# Designing a minibinder for a charged and aromatic site on an endonuclease domain

A surface that mixes positive charges, exposed backbone and hydrophobic side chains poses a problem of matching: a binder must repay the cost of displacing water from each. The target here was an endonuclease domain-containing protein from Cytophagales, with such a site spread over strands, loops and helices. The binder was an 80-residue minibinder.

Target sequence: MKELRRELRREQTEAEATLWSLLRDRQLDGVKFRRQHGFGRFIVDFYCPTSRLVIELDGSVHNSPEAKLADAERECALCDLGLSIMRFSNDEVMCSIDRVLEKIRENLT

Starting binder: GPLPSAEELLEMARQVETPEQLEAVVEAAQEAAENAPDEDEDYGEMTVESIADNLEIMKDMPLRKGPAGNYSAYYDFFFQ

Co-folded model of the target and the binder:
Amino acid sequence: MKELRRELRREQTEAEATLWSLLRDRQLDGVKFRRQHGFGRFIVDFYCPTSRLVIELDGSVHNSPEAKLADAERECALCDLGLSIMRFSNDEVMCSIDRVLEKIRENLT
Amino acid sequence: GPLPSAEELLEMARQVETPEQLEAVVEAAQEAAENAPDEDEDYGEMTVESIADNLEIMKDMPLRKGPAGNYSAYYDFFFQ
């Protein structure tokens, strides 16, 4: 179990770096993304201020009821700010990056 | 005059009691952000650009009670 969790964390880091390499420097339709932007105590993986769009990379391991409740509380808090939230799995980013970018592009305003 | 630092913007935002004061702080933050180095990563840090972006959200938040209490609660959420 520890080795699986360690490997999943490494995969999340790789997916984050992969997507960031394509979002940074206004590469996607000339819009700015921030990495690890904070809304108070909530830090999100990527944020586009002009579209008020949050992008979260989901490691897909949220098995406990406590983790699911925390995820729901976080999502409600972010939605209450008027933010749009997209979630992608590590596999989507690592295996289908062009599709991920096209979905993100479709949600830019 | 010099543009406000991140610390100065936070102090201005802390003192907001009216929508007009909030708009003034938002405008000052936007101007400071336009003249700051372009920062892509903040890691929850209070940079001029990250403060400006959060103040834009705060400006659009609904007023729920008497004027001063709402802004104090929003300030605490975003910046405390």

All structures and binding effects described here came from computation rather than measurement.

At the start, an acidic binder loop spanning D38 to G44 ran along the target's K32 to H37. The binder's third helix faced target R34, F39 and R52, and its fourth helix reached target L81. Each trial made replacements in the parent sequence, the best design up to that point, and was compared with it.

## Trial 1: E39→R/E49→D/N54→D/M61→V

Binder E39 and E49 formed backbone hydrogen bonds with target K32 and R34, respectively, and E49 also paired with R34's charge. Binder N54 hydrogen-bonded to target H37 and the G38 backbone, while binder M61 touched target L81.

Predicted affinity was much lower. Most of these contacts survived, but the binder's D54 lost target G38, perhaps because aspartate lacks asparagine's hydrogen-bond donor. The binder loop also lost contacts, so no single cause stood out.

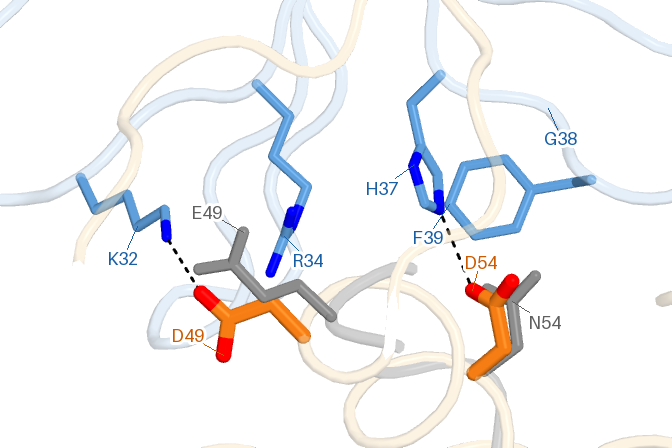
N54→D and E49→D near target K32, R34, H37 and G38, with old side chains gray, new ones orange and target residues blue. In every panel, a dashed line is a polar contact in that particular model; the description keeps to bonds found in a majority of the models.

## Trial 2: E39→K/E41→R/Y43→R/D53→N

Besides binder E39's bond to target K32, this trial involved the salt bridges from binder E41 and D53 to target R35 and R34, and binder Y43's packing against target Q36.

The modelled interaction became far weaker. Both salt bridges vanished, binder K39 had no steady partner, and binder R41 sat near the like-charged target R34. Added positive charge probably suited this basic patch poorly, despite new hydrogen bonds to target Q36 and H37.

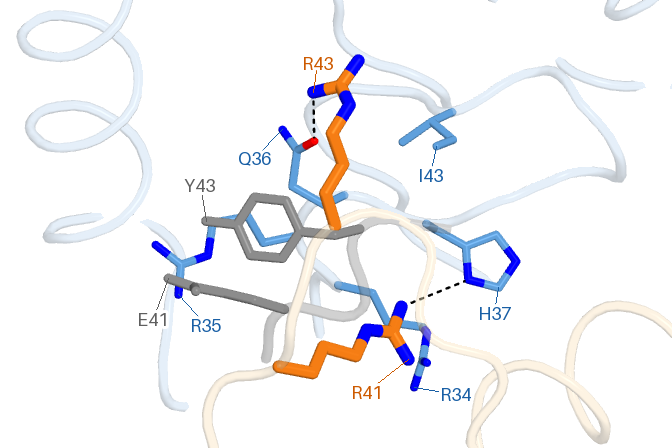
E41→R and Y43→R near target R34, R35, Q36 and H37, with the old binder overlaid on the new pose.

## Trial 3: D38→E/E41→Y/E49→M/F78→Y

Binder D38 formed salt bridges with target R26 and K32, as binder E41 and E49 did with target R35 and R34. Binder F78 rested on target L81.

Computed binding went down sharply. The binder's E38 kept its bridges and its Y78 added a backbone bond to target G40, but its Y41 and M49 only grazed the arginines. Binder D42 also lost its hydrogen bonds to target R35 and H37. These polar losses may have outweighed the gain.

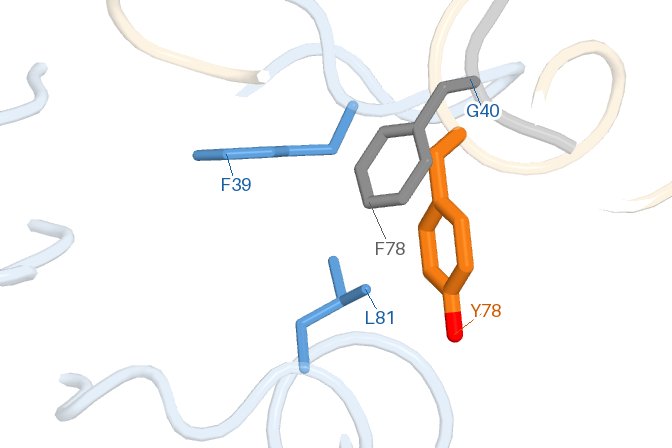
F78→Y beside target F39, G40 and L81.

## Trial 4: D40→Y/E41→Q/D53→K/D60→Q

The original binder acids all made salt bridges: D40 with target K32, E41 with target R35, D53 with target R34 and D60 with target R52.

The combination was computed to be highly unfavorable, and no reliable complex emerged. Removing so much complementary charge, while putting a lysine opposite target R34, was a plausible cause.

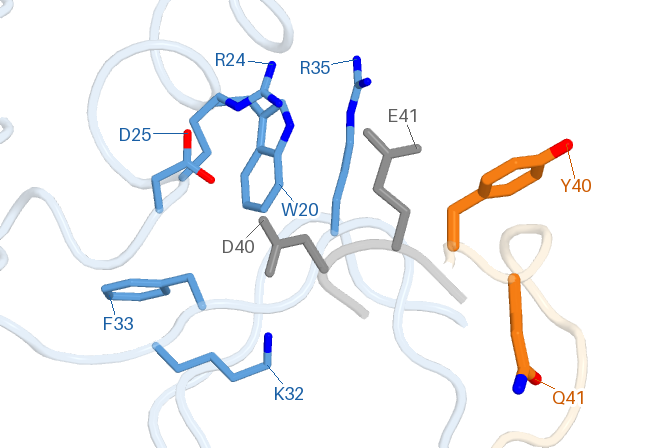
D40→Y and E41→Q, overlaid on the earlier pose near target W20, K32 and R35.

## Trial 5: S50→T/E56→F/I57→T/M61→E

Binder S50 brushed target R34 and H37, and binder E56 made a backbone hydrogen bond with target R52. Binder I57 lay against target F39, R52 and L81, the last shared with binder M61.

This variant came out far behind in the prediction, without a dependable pose. Polar side chains at binder positions 57 and 61 may have matched the hydrophobic patch poorly.

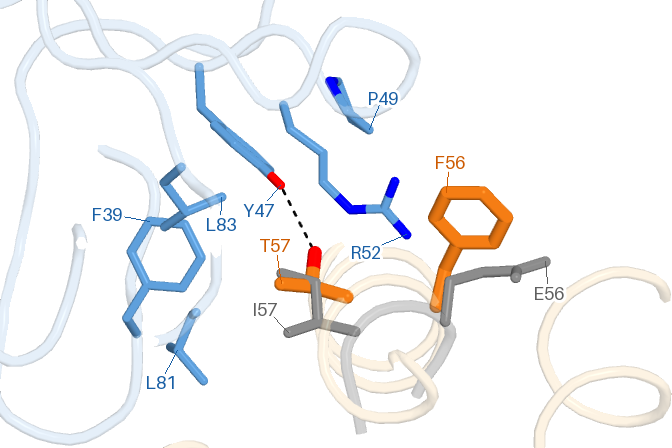
I57→T and E56→F near target F39, R52 and L81.

## Trial 6: M12→L/Y43→E/I57→V/M61→Y

Binder M12 had no steady target contact. Binder Y43 touched target Q36, and binder I57 and M61 covered the patch around target L81.

Predicted affinity was lower. The binder's E43 and Y61 kept their predecessors' partners, but its V57 retained only target R52. Binder D38 and D40 lost their bridges to target K32, which may have cost more than a new bridge from binder K65 to target D80 supplied.

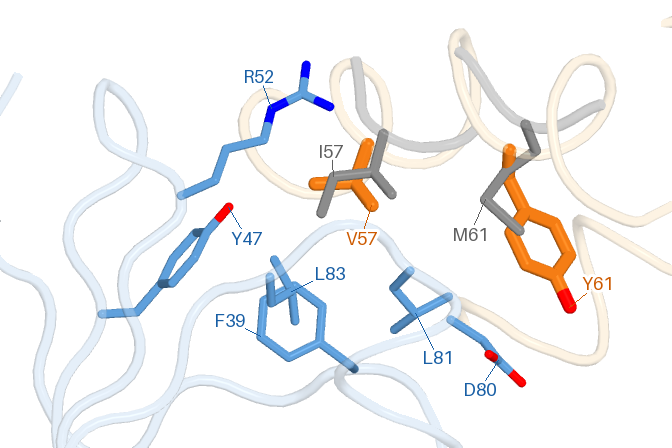
I57→V and M61→Y near target F39, R52, D80 and L81.

## Trial 7: A24→E

Binder A24, in the second helix, had no regular contact with the target.

Computed binding was essentially unchanged. The glutamate found no partner either, suggesting that extra negative charge did little at a distance. Binder D42 lost its backbone bond to target R35 at no evident cost.

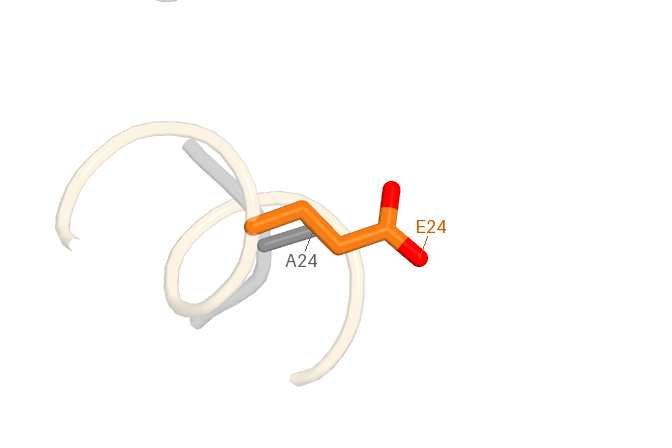
A24→E, with no target residue close enough to be drawn.

## Trial 8: Y43→E/S50→D/M61→Y/D76→E

Binder Y43 and M61 touched target Q36 and L81, respectively. Binder S50 skimmed target R34 and H37, while binder D76 had no steady partner.

The modelled interaction weakened greatly. Binder D50 gained a salt bridge to target R34, and binder Y61 a hydrogen bond to the target's L81 backbone. However, binder D42 and G44 lost their hydrogen bonds along target R35 to H37, so the gains apparently failed to offset a loosened loop.

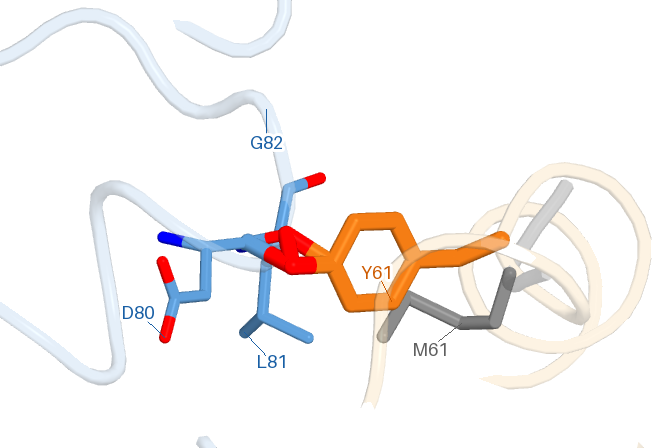
M61→Y beside target D80, L81 and G82.

## Trial 9: D53→Y

Binder D53, in the third helix, formed a salt bridge with target R34 and packed against target P49.

This replacement alone was computed to be strongly unfavorable, leaving no trustworthy pose. The position seemed to need a compact acid, in keeping with the poor predictions for the earlier asparagine and lysine variants, although those carried other replacements.

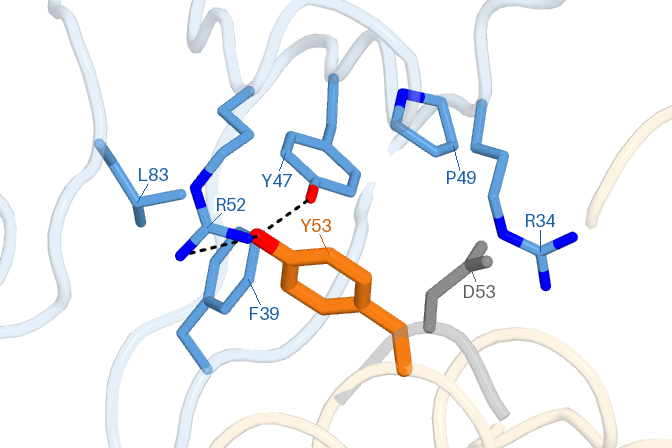
D53→Y near target R34, Y47, P49 and R52.

## Trial 10: D42→E/Y43→V/E49→L/F78→N

Binder D42 hydrogen-bonded to target R35 and H37. Binder Y43 touched target Q36, binder E49 paired with target R34, and binder F78 packed against target L81.

Computed binding fell steeply. The binder's V43 still touched the strand, but its E42 had no steady contact, its L49 lacked the salt bridge, and its N78 left target L81. Binder G44 also lost its backbone bond. Polar and hydrophobic losses probably both contributed.

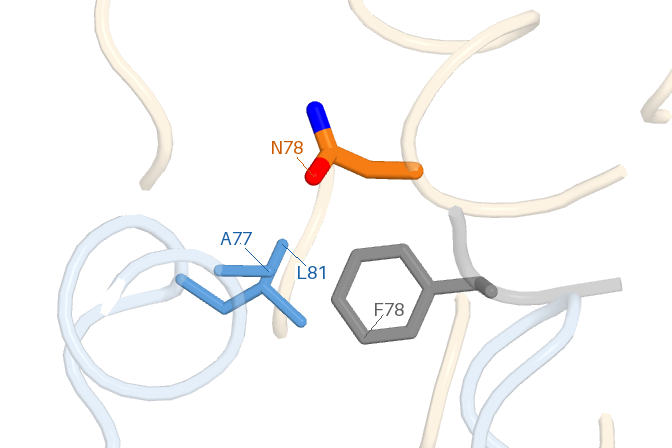
F78→N near target A77 and L81, with the old binder overlaid on the new pose.

## Trial 11: I57→V

This replacement removed a carbon from binder I57, which touched target F39, R52 and L81.

Predicted affinity stayed about level, and the parent sequence was kept. Valine reached only target R52, but binder N54 and F78 now packed against target F39, perhaps compensating. This replacement alone therefore did not account for trial 6.

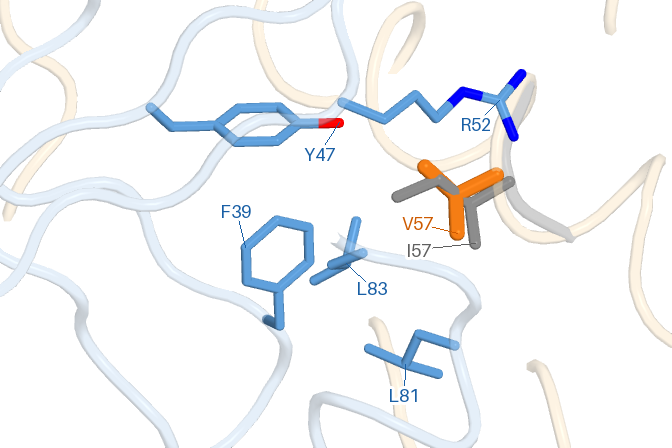
I57→V near target F39, R52 and L81.

## Trial 12: N54→Q

Binder N54 hydrogen-bonded to both target H37 and the backbone of target G38.

With the longer amide, the modelled interaction became weaker. Glutamine kept target G38 and touched target F39 but lost target H37. Aspartate in trial 1 had kept the opposite hydrogen bond, suggesting that asparagine had both the length and the chemistry to satisfy the pair.

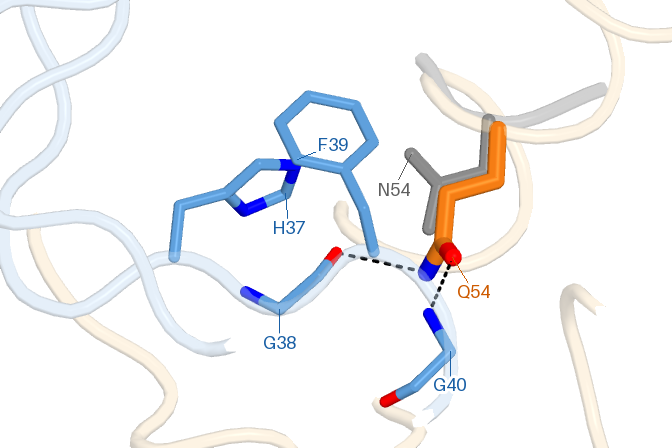
N54→Q beside target H37, G38 and F39.

## Trial 13: D40→P/E41→Q/E56→Y/M61→F

Binder D40 touched target W20, paired with target K32 and made a backbone bond with target R35, the salt-bridge partner of binder E41. Binder E56 and M61 contacted target R52 and L81, respectively.

The prediction put this variant far behind, with no convincing complex. Proline may have distorted the loop, and the set also removed acids facing basic residues.

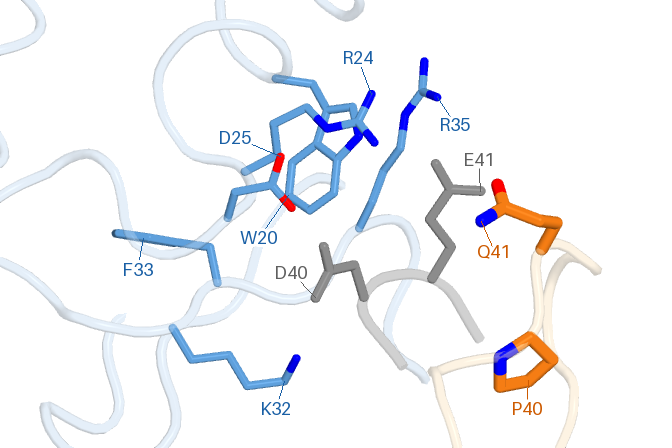
D40→P and E41→Q, overlaid on the earlier pose near target W20, K32 and R35.

## Trial 14: S72→K

Binder S72, in the fourth helix, made no lasting contact with the target.

Predicted affinity was higher, and this variant became the parent sequence. The lysine had no steady partner either, and binder I57 lost its packing against target R52, so the contacts did not explain the gain. An effect on the binder's own fold was possible.

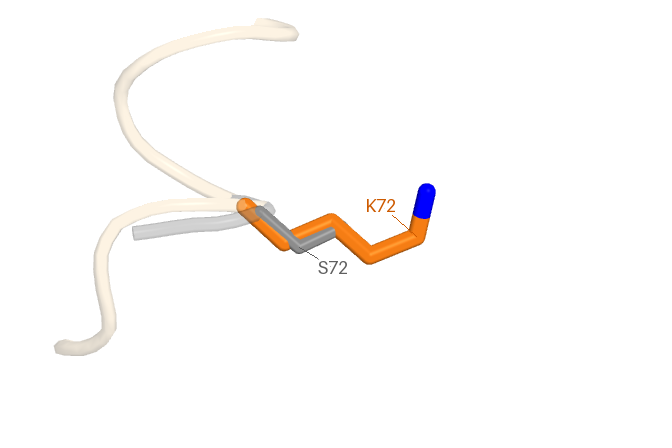
S72→K, with no target residue near enough to be drawn.

## Trial 15: D40→H

In the new parent sequence, binder D40 packed against target W20 and lay near the like-charged target D25.

Computed binding hardly moved, and the replacement was not carried forward. Histidine kept the tryptophan contact and removed the pairing of like charges, suggesting that this position did not strictly need an acid.

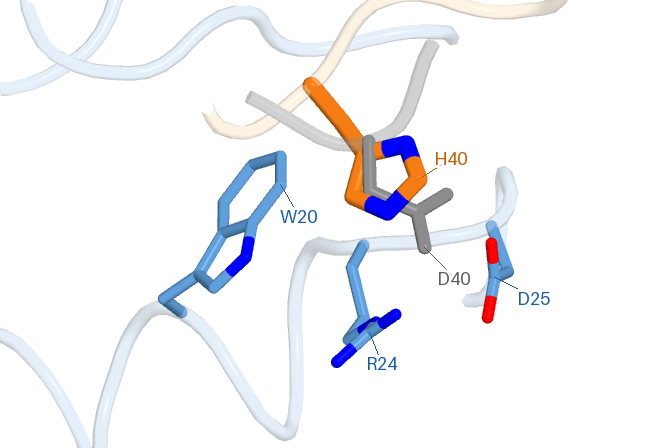
D40→H near target W20, R24 and D25.

## Trial 16: G44→F/N54→E/F77→Y/F78→P

Binder G44 made a backbone bond with target Q36, and binder N54 held target H37 and G38. Binder F77 and F78 packed against target F39 and L81, with F77 also reaching target F42.

The set was computed to be very unfavorable, and its pose was uncertain. Bulk in place of glycine, loss of the amide and a proline in the helix were all possible causes.

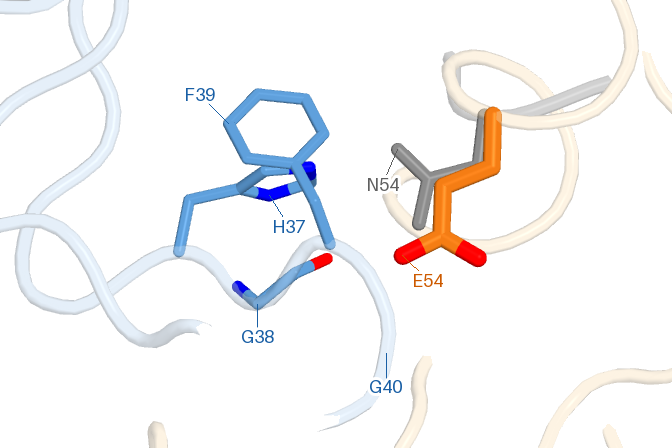
N54→E, overlaid on the earlier pose near target H37, G38 and F39.

## Trial 17: D38→E/D40→E/E49→A/I57→E

Binder D38 paired with target K32, and binder D40 touched target W20. Binder E49 now only grazed target K32 and R34, while binder I57 packed against target F39 and L81.

Predicted affinity was far lower, and no pose could be assigned with confidence. Placing a carboxylate against the hydrophobic patch may have been costly, though the longer loop acids could also have contributed.

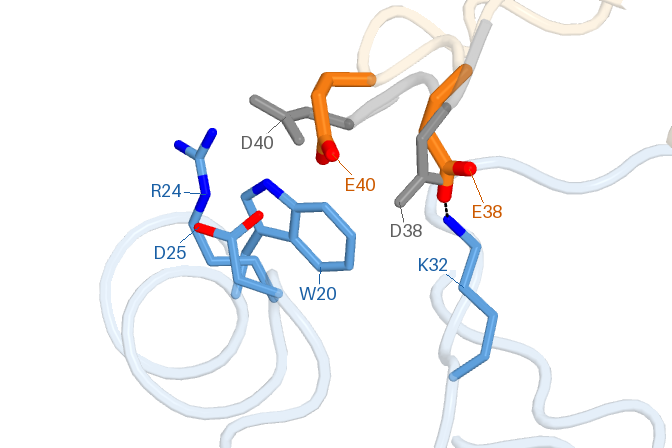
D40→E and D38→E near target W20, D25 and K32.

## Trial 18: E41→D/Y43→G/E49→N/F77→A

Binder E41 touched target W20 and formed a salt bridge with target R35. Binder Y43 and E49 made only glancing contacts around target K32 to Q36, whereas binder F77 packed against target F39, F42 and L81.

The variant came out ahead in the prediction and became the parent sequence. Binder D41, G43 and N49 touched the target only lightly, but binder A77 made a backbone bond with target G40. Binder D38 gained a bridge to target R34, binder N54 met target F39, and binder I57 traded target L81 for R52. Smaller side chains may have let the binder settle better, although no replacement could be credited individually.

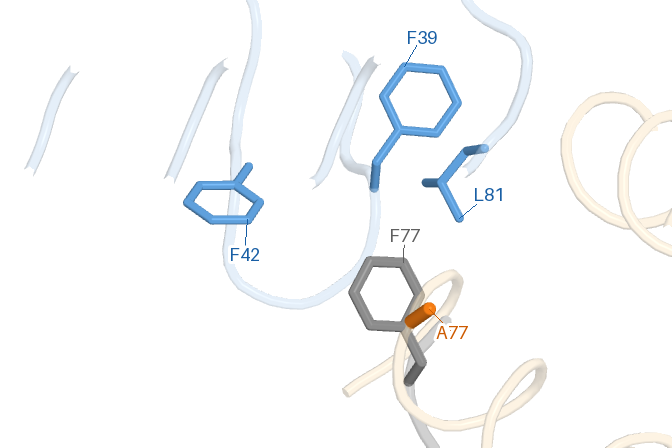
F77→A near target F39, F42 and L81.

## Trial 19: D40→R/G43→D/E56→K/Q80→R

Binder D40 touched target W20 and again paired with target K32, and binder E56 made a backbone bond with target R52. Binder G43 lightly brushed target R35 and Q36, as binder Q80 did target G40 and R41.

Computed binding went down, and the parent sequence stayed. The binder's R40 had no steady contact, its K56 lost the hydrogen bond, and its D38 lost its salt bridges. Although binder E39 picked up target R34, the added positive charge was probably unwelcome.

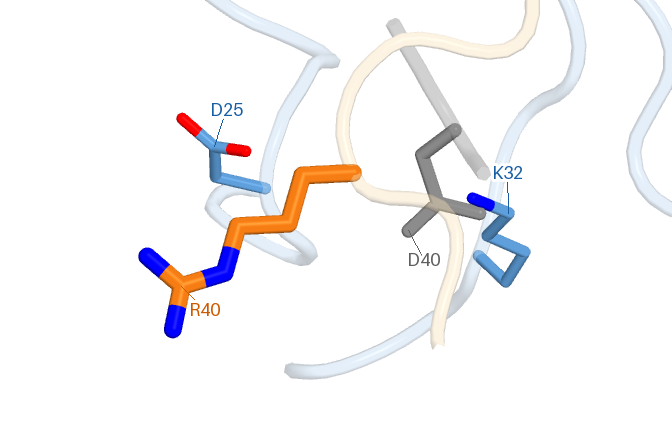
D40→R near target D25 and K32, with the old binder overlaid on the new pose.

## What the predictions favored at this site

The best design came from trial 18 and carried E41→D/Y43→G/E49→N/S72→K/F77→A. Its predicted affinity was much higher than that of the start, and its interface was modelled with confidence.

Final binder: GPLPSAEELLEMARQVETPEQLEAVVEAAQEAAENAPDEDDDGGEMTVNSIADNLEIMKDMPLRKGPAGNYKAYYDAFFQ

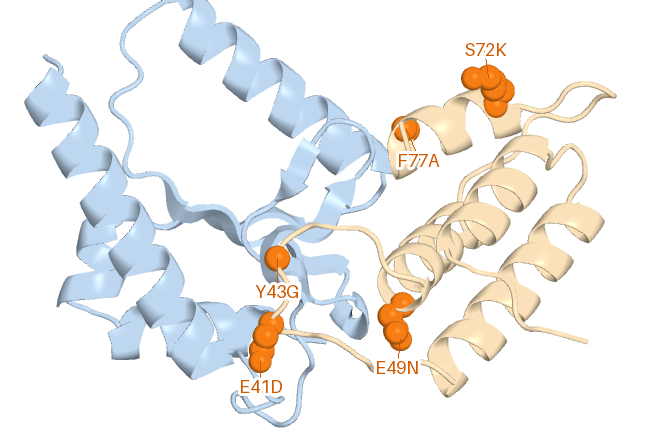
The final complex, with the target pale blue, the binder pale orange and side chains that differ from the start as orange spheres.

The predictions favored acids facing the target's basic residues: binder D38 at target K32 and R34, binder D53 at target R34, and binder D60 at target R52. Binder position 40 accepted aspartate or histidine against target W20, and position 54 did best with asparagine linking target H37 and G38. Backbone bonds joined binder G44 to target Q36, binder E56 to target R52, and binder A77 and F78 to target G40.

Hydrophobic side chains at binder positions 57, 61 and 78 covered target F39 and L81, with valine tolerated at 57. Large side chains were not required at binder positions 43 and 77. Lysine was favored at binder position 72, for reasons that remained unclear.

Single replacements argued against tyrosine at binder position 53 and glutamine at 54. Combined replacements suggested, less firmly, avoiding positive charges in the binder's acidic loop, polar side chains at its positions 57 and 78, and changes that break the backbone bond from its G44 to target Q36.